# A nanobody against an archaeal FMN-binding protein

The surface we are covering combines strands, helices and loops, with an exposed phenylalanine flanked by lysines and arginines. It belongs to a pyridoxamine 5'-phosphate oxidase-related FMN-binding protein from Archaeoglobaceae.

Here is the target: MPKLSEILKFFENNCKKDFLVWIASYGKELHLAPVCFVLSREDKLVIAYNFVKKTVENIKKNPKVAVGVAKKVEGGFDGYLVKGRAEIHEKGEFFEEIKEFVEKESGGRRSPKAAIVVYPEKVYSLKPGEGKKRLI

And here is the starting nanobody: EVQLVESGGGLVQPGGSLRLSCAASGRTFDIFAMGWFRQAPGQEREFVALISWDDDDTDYSDSAKGRFTISRDNAKNTVYLQMNSLKPEDTGVYFCAAAPGDRPDPDYWGQGTQVTVSS

A model of the two together, with the target as the first chain:
Amino acid sequence: MPKLSEILKFFENNCKKDFLVWIASYGKELHLAPVCFVLSREDKLVIAYNFVKKTVENIKKNPKVAVGVAKKVEGGFDGYLVKGRAEIHEKGEFFEEIKEFVEKESGGRRSPKAAIVVYPEKVYSLKPGEGKKRLI
Amino acid sequence: EVQLVESGGGLVQPGGSLRLSCAASGRTFDIFAMGWFRQAPGQEREFVALISWDDDDTDYSDSAKGRFTISRDNAKNTVYLQMNSLKPEDTGVYFCAAAPGDRPDPDYWGQGTQVTVSS
């Protein structure tokens, strides 16, 4: 059984890879947004907020989120679905970490507005042959 | 394949105004953000303004704030940059840019349109 920390590394992305991470939120309305600056830290995902204003507004009203990733592999797709709660951090260690990451990867020209910190509660595997097995 | 075509550049006196347009065509469904970068001779391209596809979220460089306004018309897949109170320092080639995800660095670029601010 993979550890949570190893599962969350699957979501890591520096916006130079051939996949996006998708975050679903629900406040006034359902919203689905494509993010690509994603770090894992301990048992959390840390996602940059650059232009996903609707997602952040939803999270402030209702912290429940779903975060998905799928990567093409031979014979299909591999991936995970994380369900949990998110917080918006405009300061603190997670914000400083994602800020430094984005600035390094984008040449230092622009900073994210905040970090979206996701605390997983349920994790499902999307690997071929496993079905949608809950792992946590 | 995405194509970005800019228009609206030209010669203007200091203090004047210009409106740039950028039409996106081709495979536009995966564009998340569009905007503008500019390049003066001998310098690197610099960020000017970006707007997300839901048009509620914008970002401006320090030099653009208060003078430039980015907007978009989703029905036409077009983004606009209204440039007011133009200064000689605003002279350069303005490039339309687009990104597929929530990132500050675009993947797609237009050919550019010249803006010249001189007395």
């Amino acid at each position: 059984m993979p550890k949570l920390s190893e599962i969350l590394k699957f979501f890591e992305n520096n916006c130079k890879k051939d996949f996006l991470v998708w975050i679903a939120s629900y406040g006034k309305e359902l919203h689905l947004a494509p993010v690509c600056f994603v770090l894992s830290r301990e048992d959390k995902l840390v996602i940059a907020y650059n232009f996903v204003k609707k997602t952040v507004e939803n999270i402030k009203k209702n912290p429940k989120v779903a975060v998905g990733v799928a990567k093409k592999v031979e014979g299909g797709f591999d991936g995970y679905l994380v369900k949990g709660r998110a917080e918006i951090h405009e300061k603190g260690e997670f914000f400083e970490e994602i800020k430094e990451f984005v600035e390094k990867e984008s040449g230092g020209r622009r900073s994210p507005k905040a970090a979206i910190v996701v605390y997983p509660e349920k994790v499902y595997s999307l690997k071929p042959g496993e079905g949608k097995k809950r792992l946590i | 394949e995405v194509q970005l075509v800019e228009s609206g550049g030209g010669l203007v006196q200091p203090g004047g105004s210009l409106r740039l347009s950028c039409a996106a065509s081709g495979r536009t469904f995966d564009i998340f953000a569009m905007g503008w970068f500019r390049q003066a001779p001998g310098q690197e391209r610099e960020f000017v303004a970006l707007i997300s596809w839901d048009d509620d979220d914008t970002d401006y460089s320090d030099s653009a704030k208060g003078r430039f306004t980015i907007s978009r018309d989703n029905a036409k897949n077009t983004v606009y940059l209204q440039m007011n109170s133009l200064k000689p320092e605003d002279t350069g080639v303005y490039f339309c840019a687009a990104a597929p995800g929530d990132r500050p660095d675009p993947d797609y670029w237009g050919q550019g349109t010249q803006v010249t601010v001189s007395s």

Every structure and binding outcome here is computed, with no experiment behind it. Numbering runs sequentially along each chain, without an antibody scheme. Substitutions are always in the binder, and each round is built on and compared with the best design so far.

## CDR1 and the CDR3 loop

We begin with A33I + A99G + P100T. Neither alanine has a lasting contact, and P100 grazes target L20 and P34. One would expect this variant to bind more tightly than the start, and we keep it. I33 now rests against target F51, while T100 brushes target C36. Covering that aromatic ring plausibly helps, though we cannot separate the three substitutions.

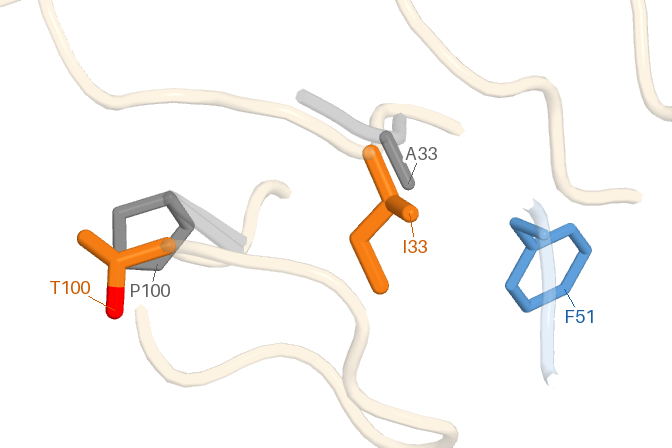
P100T and A33I with target F51; in close-ups, old side chains are gray, new ones orange and target residues blue. The close-ups each come from a single predicted structure, whose polar contacts are dashed; the description keeps to bonds found in a majority of the models.

D105G removes a CDR3 side chain that forms a salt bridge with target R109 and leans on R110. There is reason to expect much weaker binding. No reliable pose emerges, perhaps because glycine both gives up those contacts and loosens the loop.

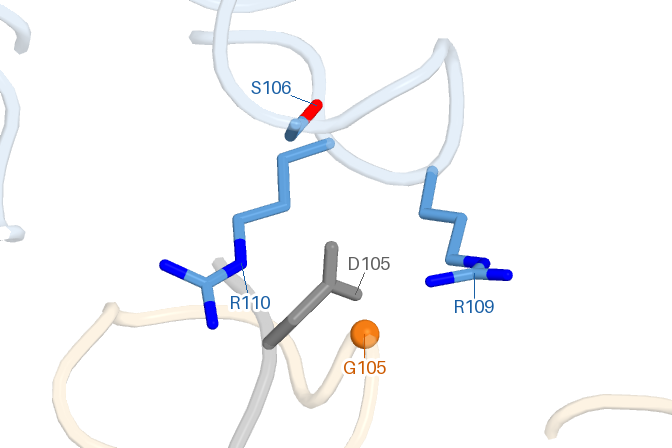
D105G beside target S106, R109 and R110.

G101V adds a side chain where glycine skims target L20, P34 and C36. If we introduce it, we see looser predicted binding. Valine settles against target L20 and C36, but binder R103 loses its hydrogen bond to target C15, suggesting that the bulk displaces the loop.

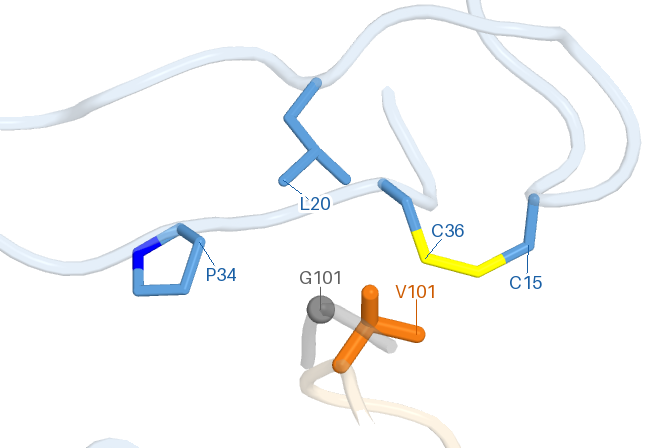
G101V among target C15, L20, P34 and C36.

Now take F32L + D54S + D105W. F32 lies against target P34, F51 and V52, D54 grazes target H31 and K54, and D105 pairs with target R109. The predicted change in binding is a large decrease. The binder cannot be placed with confidence, and no single substitution can be blamed.

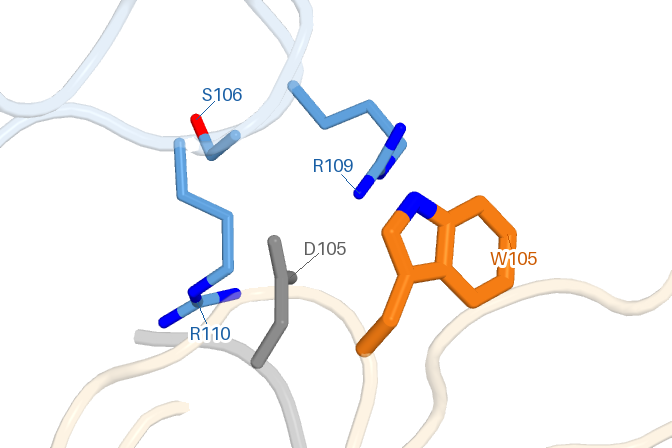
D105W near target S106, R109 and R110, with the variant laid onto the earlier pose.

G101D puts a carboxylate at the glycine bordering target L20, P34 and C36. Assuming the binder acquires it, the modelled complex is much less stable. Aspartate presses against those same residues, probably paying to bury charge among largely nonpolar neighbours.

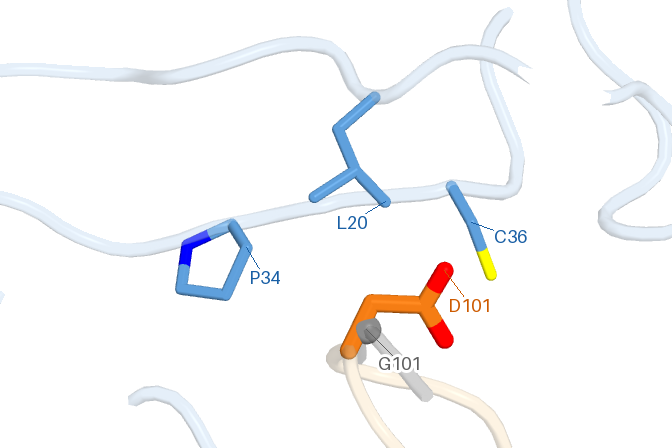
D at position 101, from G101D, with target L20, P34 and C36.

## Around the target's F51

D57K reverses a charge in CDR2. The aspartate lies against target F51 and K53, accepts a hydrogen bond from the K53 backbone and pairs with target K113. One would expect this variant to bind far more weakly. Lysine only brushes K113, and repulsion between like charges is a likely cause.

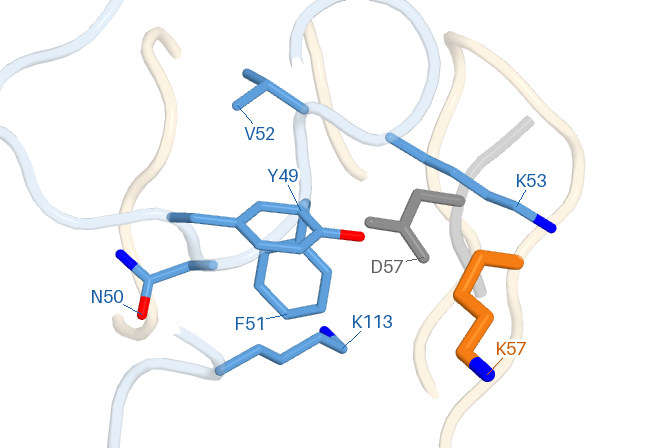
D57K facing target Y49 through K53, and K113.

I33Y enlarges a side chain resting on target F51. There is reason to expect that it weakens binding. Tyrosine still meets F51, but binder S52 no longer does, so the larger ring may crowd its neighbour out.

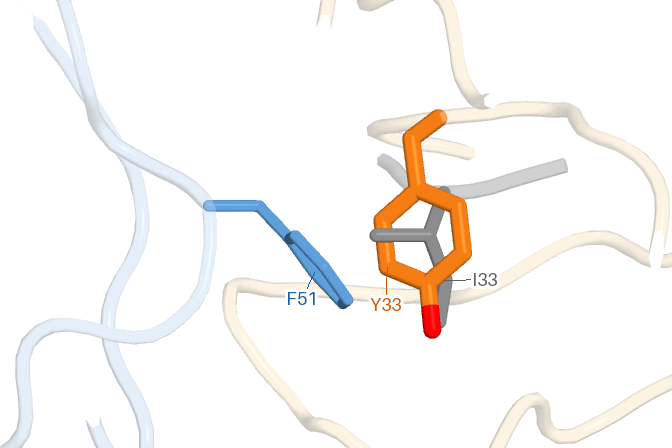
I33Y next to target F51.

## The edges near target L20 and R109

D30E lengthens a CDR1 acid that just reaches target L20. If we introduce it, the prediction is tighter binding, and we carry it forward. Glutamate still only grazes L20, while the backbone of binder D54 gains a hydrogen bond to target K54. The local contacts don't explain the gain, which may be indirect.

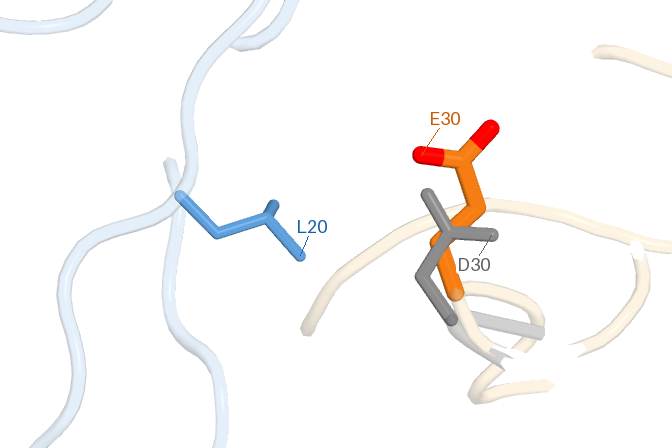
D30E near target L20.

With G101W, the glycine skimming target L20, P34 and C36 becomes the largest residue. The computed change in binding is a steep decrease. Tryptophan leans on L20, while binder F32 and D55 lose their packing against target V52. Together with valine and aspartate, this suggests a position with little room, or a backbone shape that needs glycine.

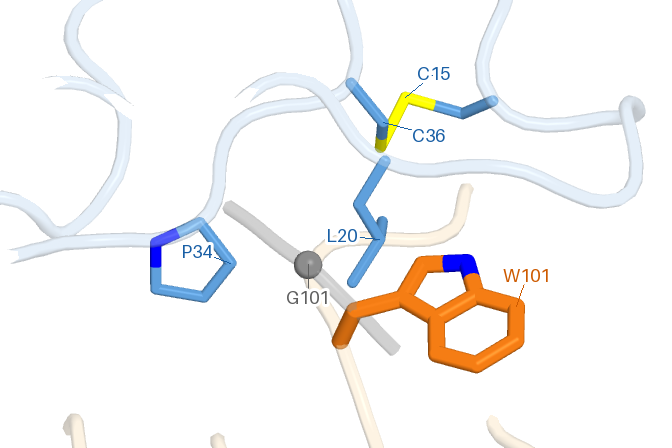
G101W among target C15, L20, P34 and C36.

D105N neutralizes the aspartate that pairs with target R109 and lies against R110. Assuming this substitution, the complex is predicted to be about as stable as before, and we stay with aspartate. Asparagine keeps the R110 contact and hydrogen-bonds to target S106. Recalling glycine, we can infer that a small polar side chain matters more here than the charge.

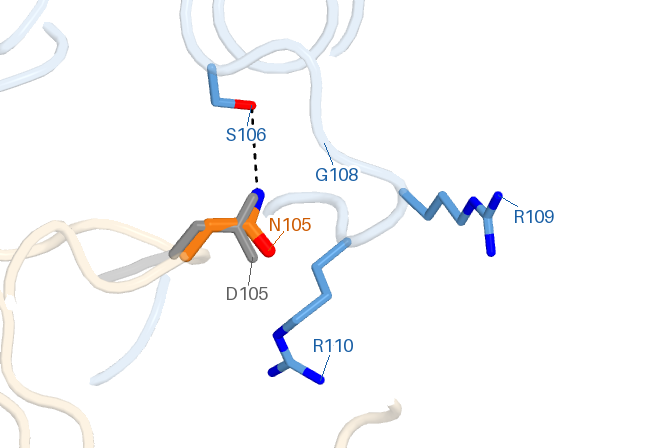
D105N with target S106, G108, R109 and R110.

E30H replaces the glutamate grazing target L20. One would expect the histidine variant to bind more weakly. It holds no lasting contact with the target. Losing the negative charge may matter, but such faint contacts explain little.

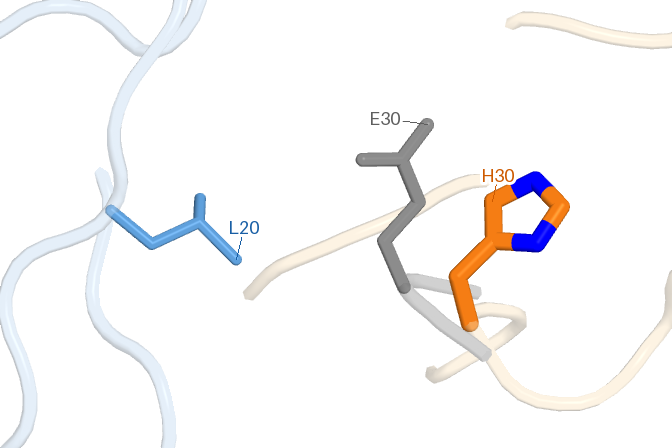
E30H near target L20.

## CDR2 and CDR3 across the central face

D57V changes the aspartate that engages target F51, K53 and K113. There is reason to expect far weaker binding. Valine keeps the packing but loses the salt bridge and hydrogen bond, and binder S52 and D59 come away from target F51. As with lysine, the missing carboxylate seems to be the problem.

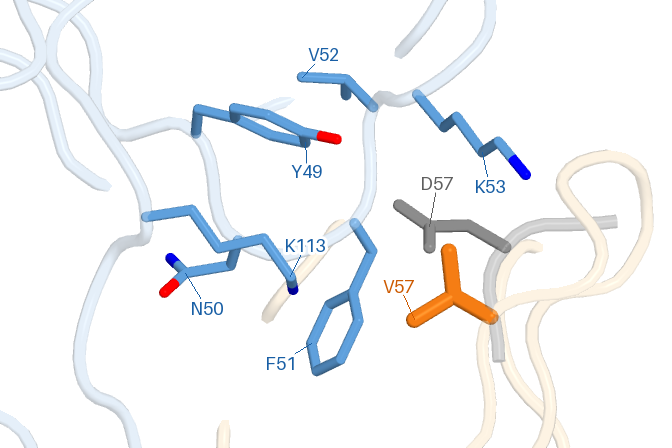
D57V facing target Y49 through K53, and K113.

Next comes I33W + D55A + P104I. I33 touches target F51; D55 lies against target H31, V52 and K54 and hydrogen-bonds to the K53 and K54 backbone; P104 nestles among target F37, N50, V102 and R110. If we introduce all three, we see much looser predicted binding. W33 retains F51, A55 disengages, and I104 gives up F37 and V102 while reaching target S111. Any of the three could contribute.

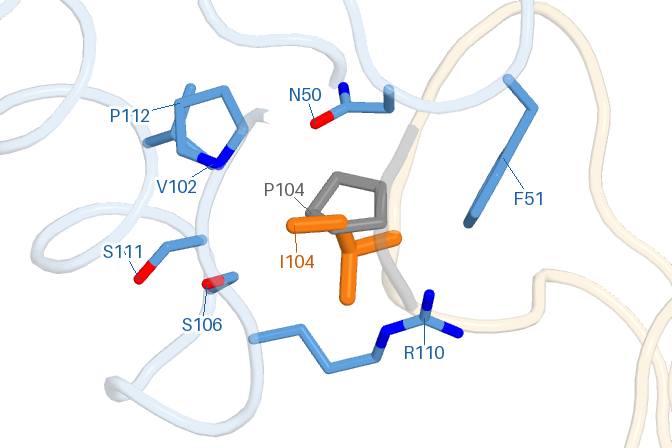
P104I with target N50, V102, R110, S111 and their neighbours.

P106A changes a CDR3 proline that has no lasting target contact. The predicted change in binding is an increase, making this the best design so far. Alanine makes no lasting contact either, so the contacts offer no explanation; possibly a freer backbone lets the loop settle.

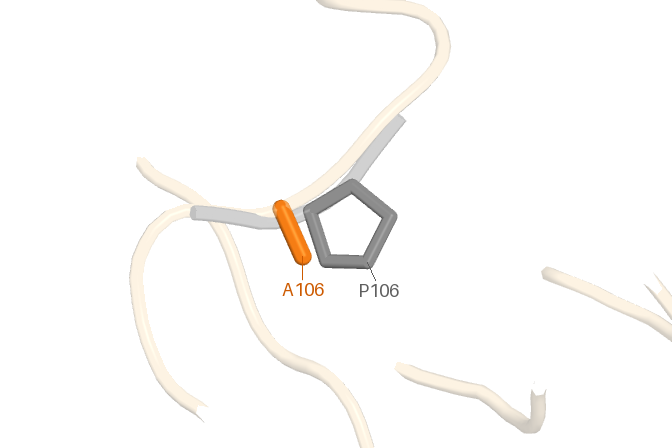
P106A, with no target residue close enough to draw.

Consider T58Y + D59W + R103S. The T58 backbone hydrogen-bonds to target K113, D59 touches target F51 and pairs with R110, and R103 bonds to the backbone of target C15. Assuming the binder acquires these, the modelled complex is far less stable. Both hydrogen bonds and the salt bridge disappear. W59 lies against target F51 and R110, and S103 against target C15 and F37, but that packing apparently cannot compensate.

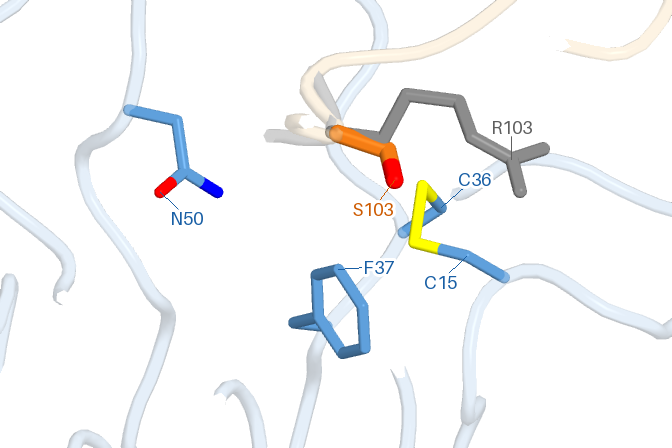
R103S with target C15, C36, F37 and N50.

In D54E + D55Y + T100D, the old D54 grazes target H31 and K54, D55 holds the target backbone at K53 and K54, and T100 brushes target C36. One would expect this variant to bind much more weakly. It has no dependable pose, so losing the hydrogen bonds of D55 is only one candidate reason.

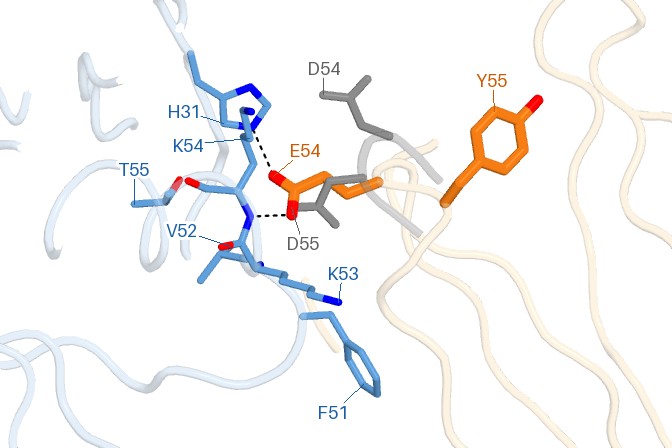
D54E and D55Y beside target H31 and F51 through T55.

D55A alone trims the aspartate that lies against target V52 and K54 and bonds to the K53 and K54 backbone. There is reason to expect much weaker binding. Alanine loses touch with the target, and further away binder F32 leaves target F51 and binder D102 loses its bond to target P34. D55 therefore seems to steady the wider interface.

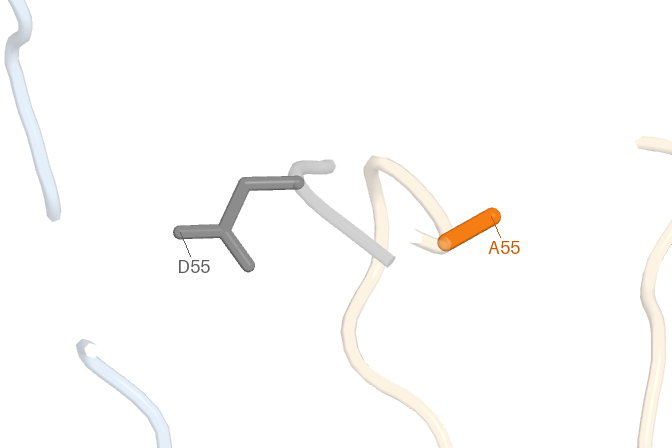
D55A, with the old binder laid onto the new pose and no target residue close enough to draw.

Now try D54I + D102S + R103H. D54 skims target H31 and K54, and R103 bonds to target C15. D102 hydrogen-bonds to target P34, N50 and F51 and lies against V35 and V52. If we introduce these together, predicted binding is far looser. No trustworthy pose remains; disruption of the D102 network is plausible, though this round does not isolate it.

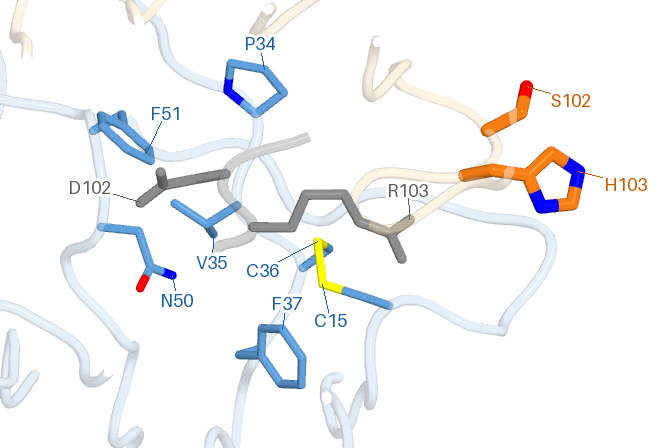
D102S and R103H near target C15, P34 through F37, N50 and F51, with the variant laid onto the earlier pose.

## The whole interface

The best design overall carries D30E + A33I + A99G + P100T + P106A. It is predicted to bind far better than the start, with a confidently modelled interface.

Its sequence is: EVQLVESGGGLVQPGGSLRLSCAASGRTFEIFIMGWFRQAPGQEREFVALISWDDDDTDYSDSAKGRFTISRDNAKNTVYLQMNSLKPEDTGVYFCAAGTGDRPDADYWGQGTQVTVSS

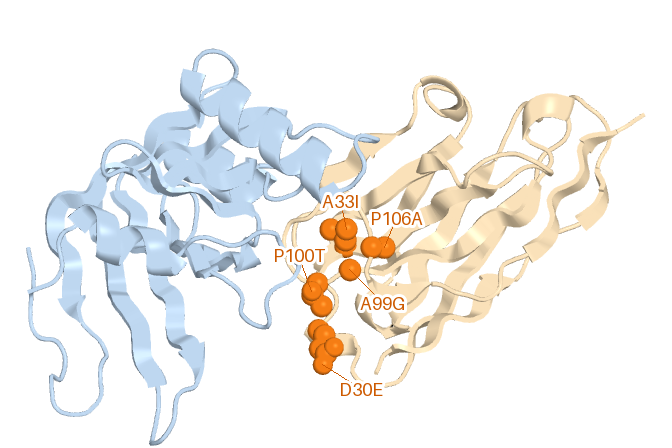
The final complex, with the target pale blue, the binder pale orange and side chains that differ from the start as orange spheres.

So what does this target want? The predictions favor a snug nonpolar collar around target F51, supplied by binder F32, I33 and L50, with isoleucine preferred over tyrosine at 33. They favor aspartates at binder 55 and 57, which hold the target backbone around K53, with D57 also pairing with target K113. Binder D59, D102, R103 and P104 add a salt bridge, hydrogen bonds and packing, although, like F32, they are changed only in combinations.

At the edges, the predictions favor glutamate at binder 30, aspartate or asparagine at 105, and alanine over proline at 106. They argue against filling the space beside binder G101, stripping the side chain from 105, or trading the acids at 55 and 57 for nonpolar or, at 57, positive side chains.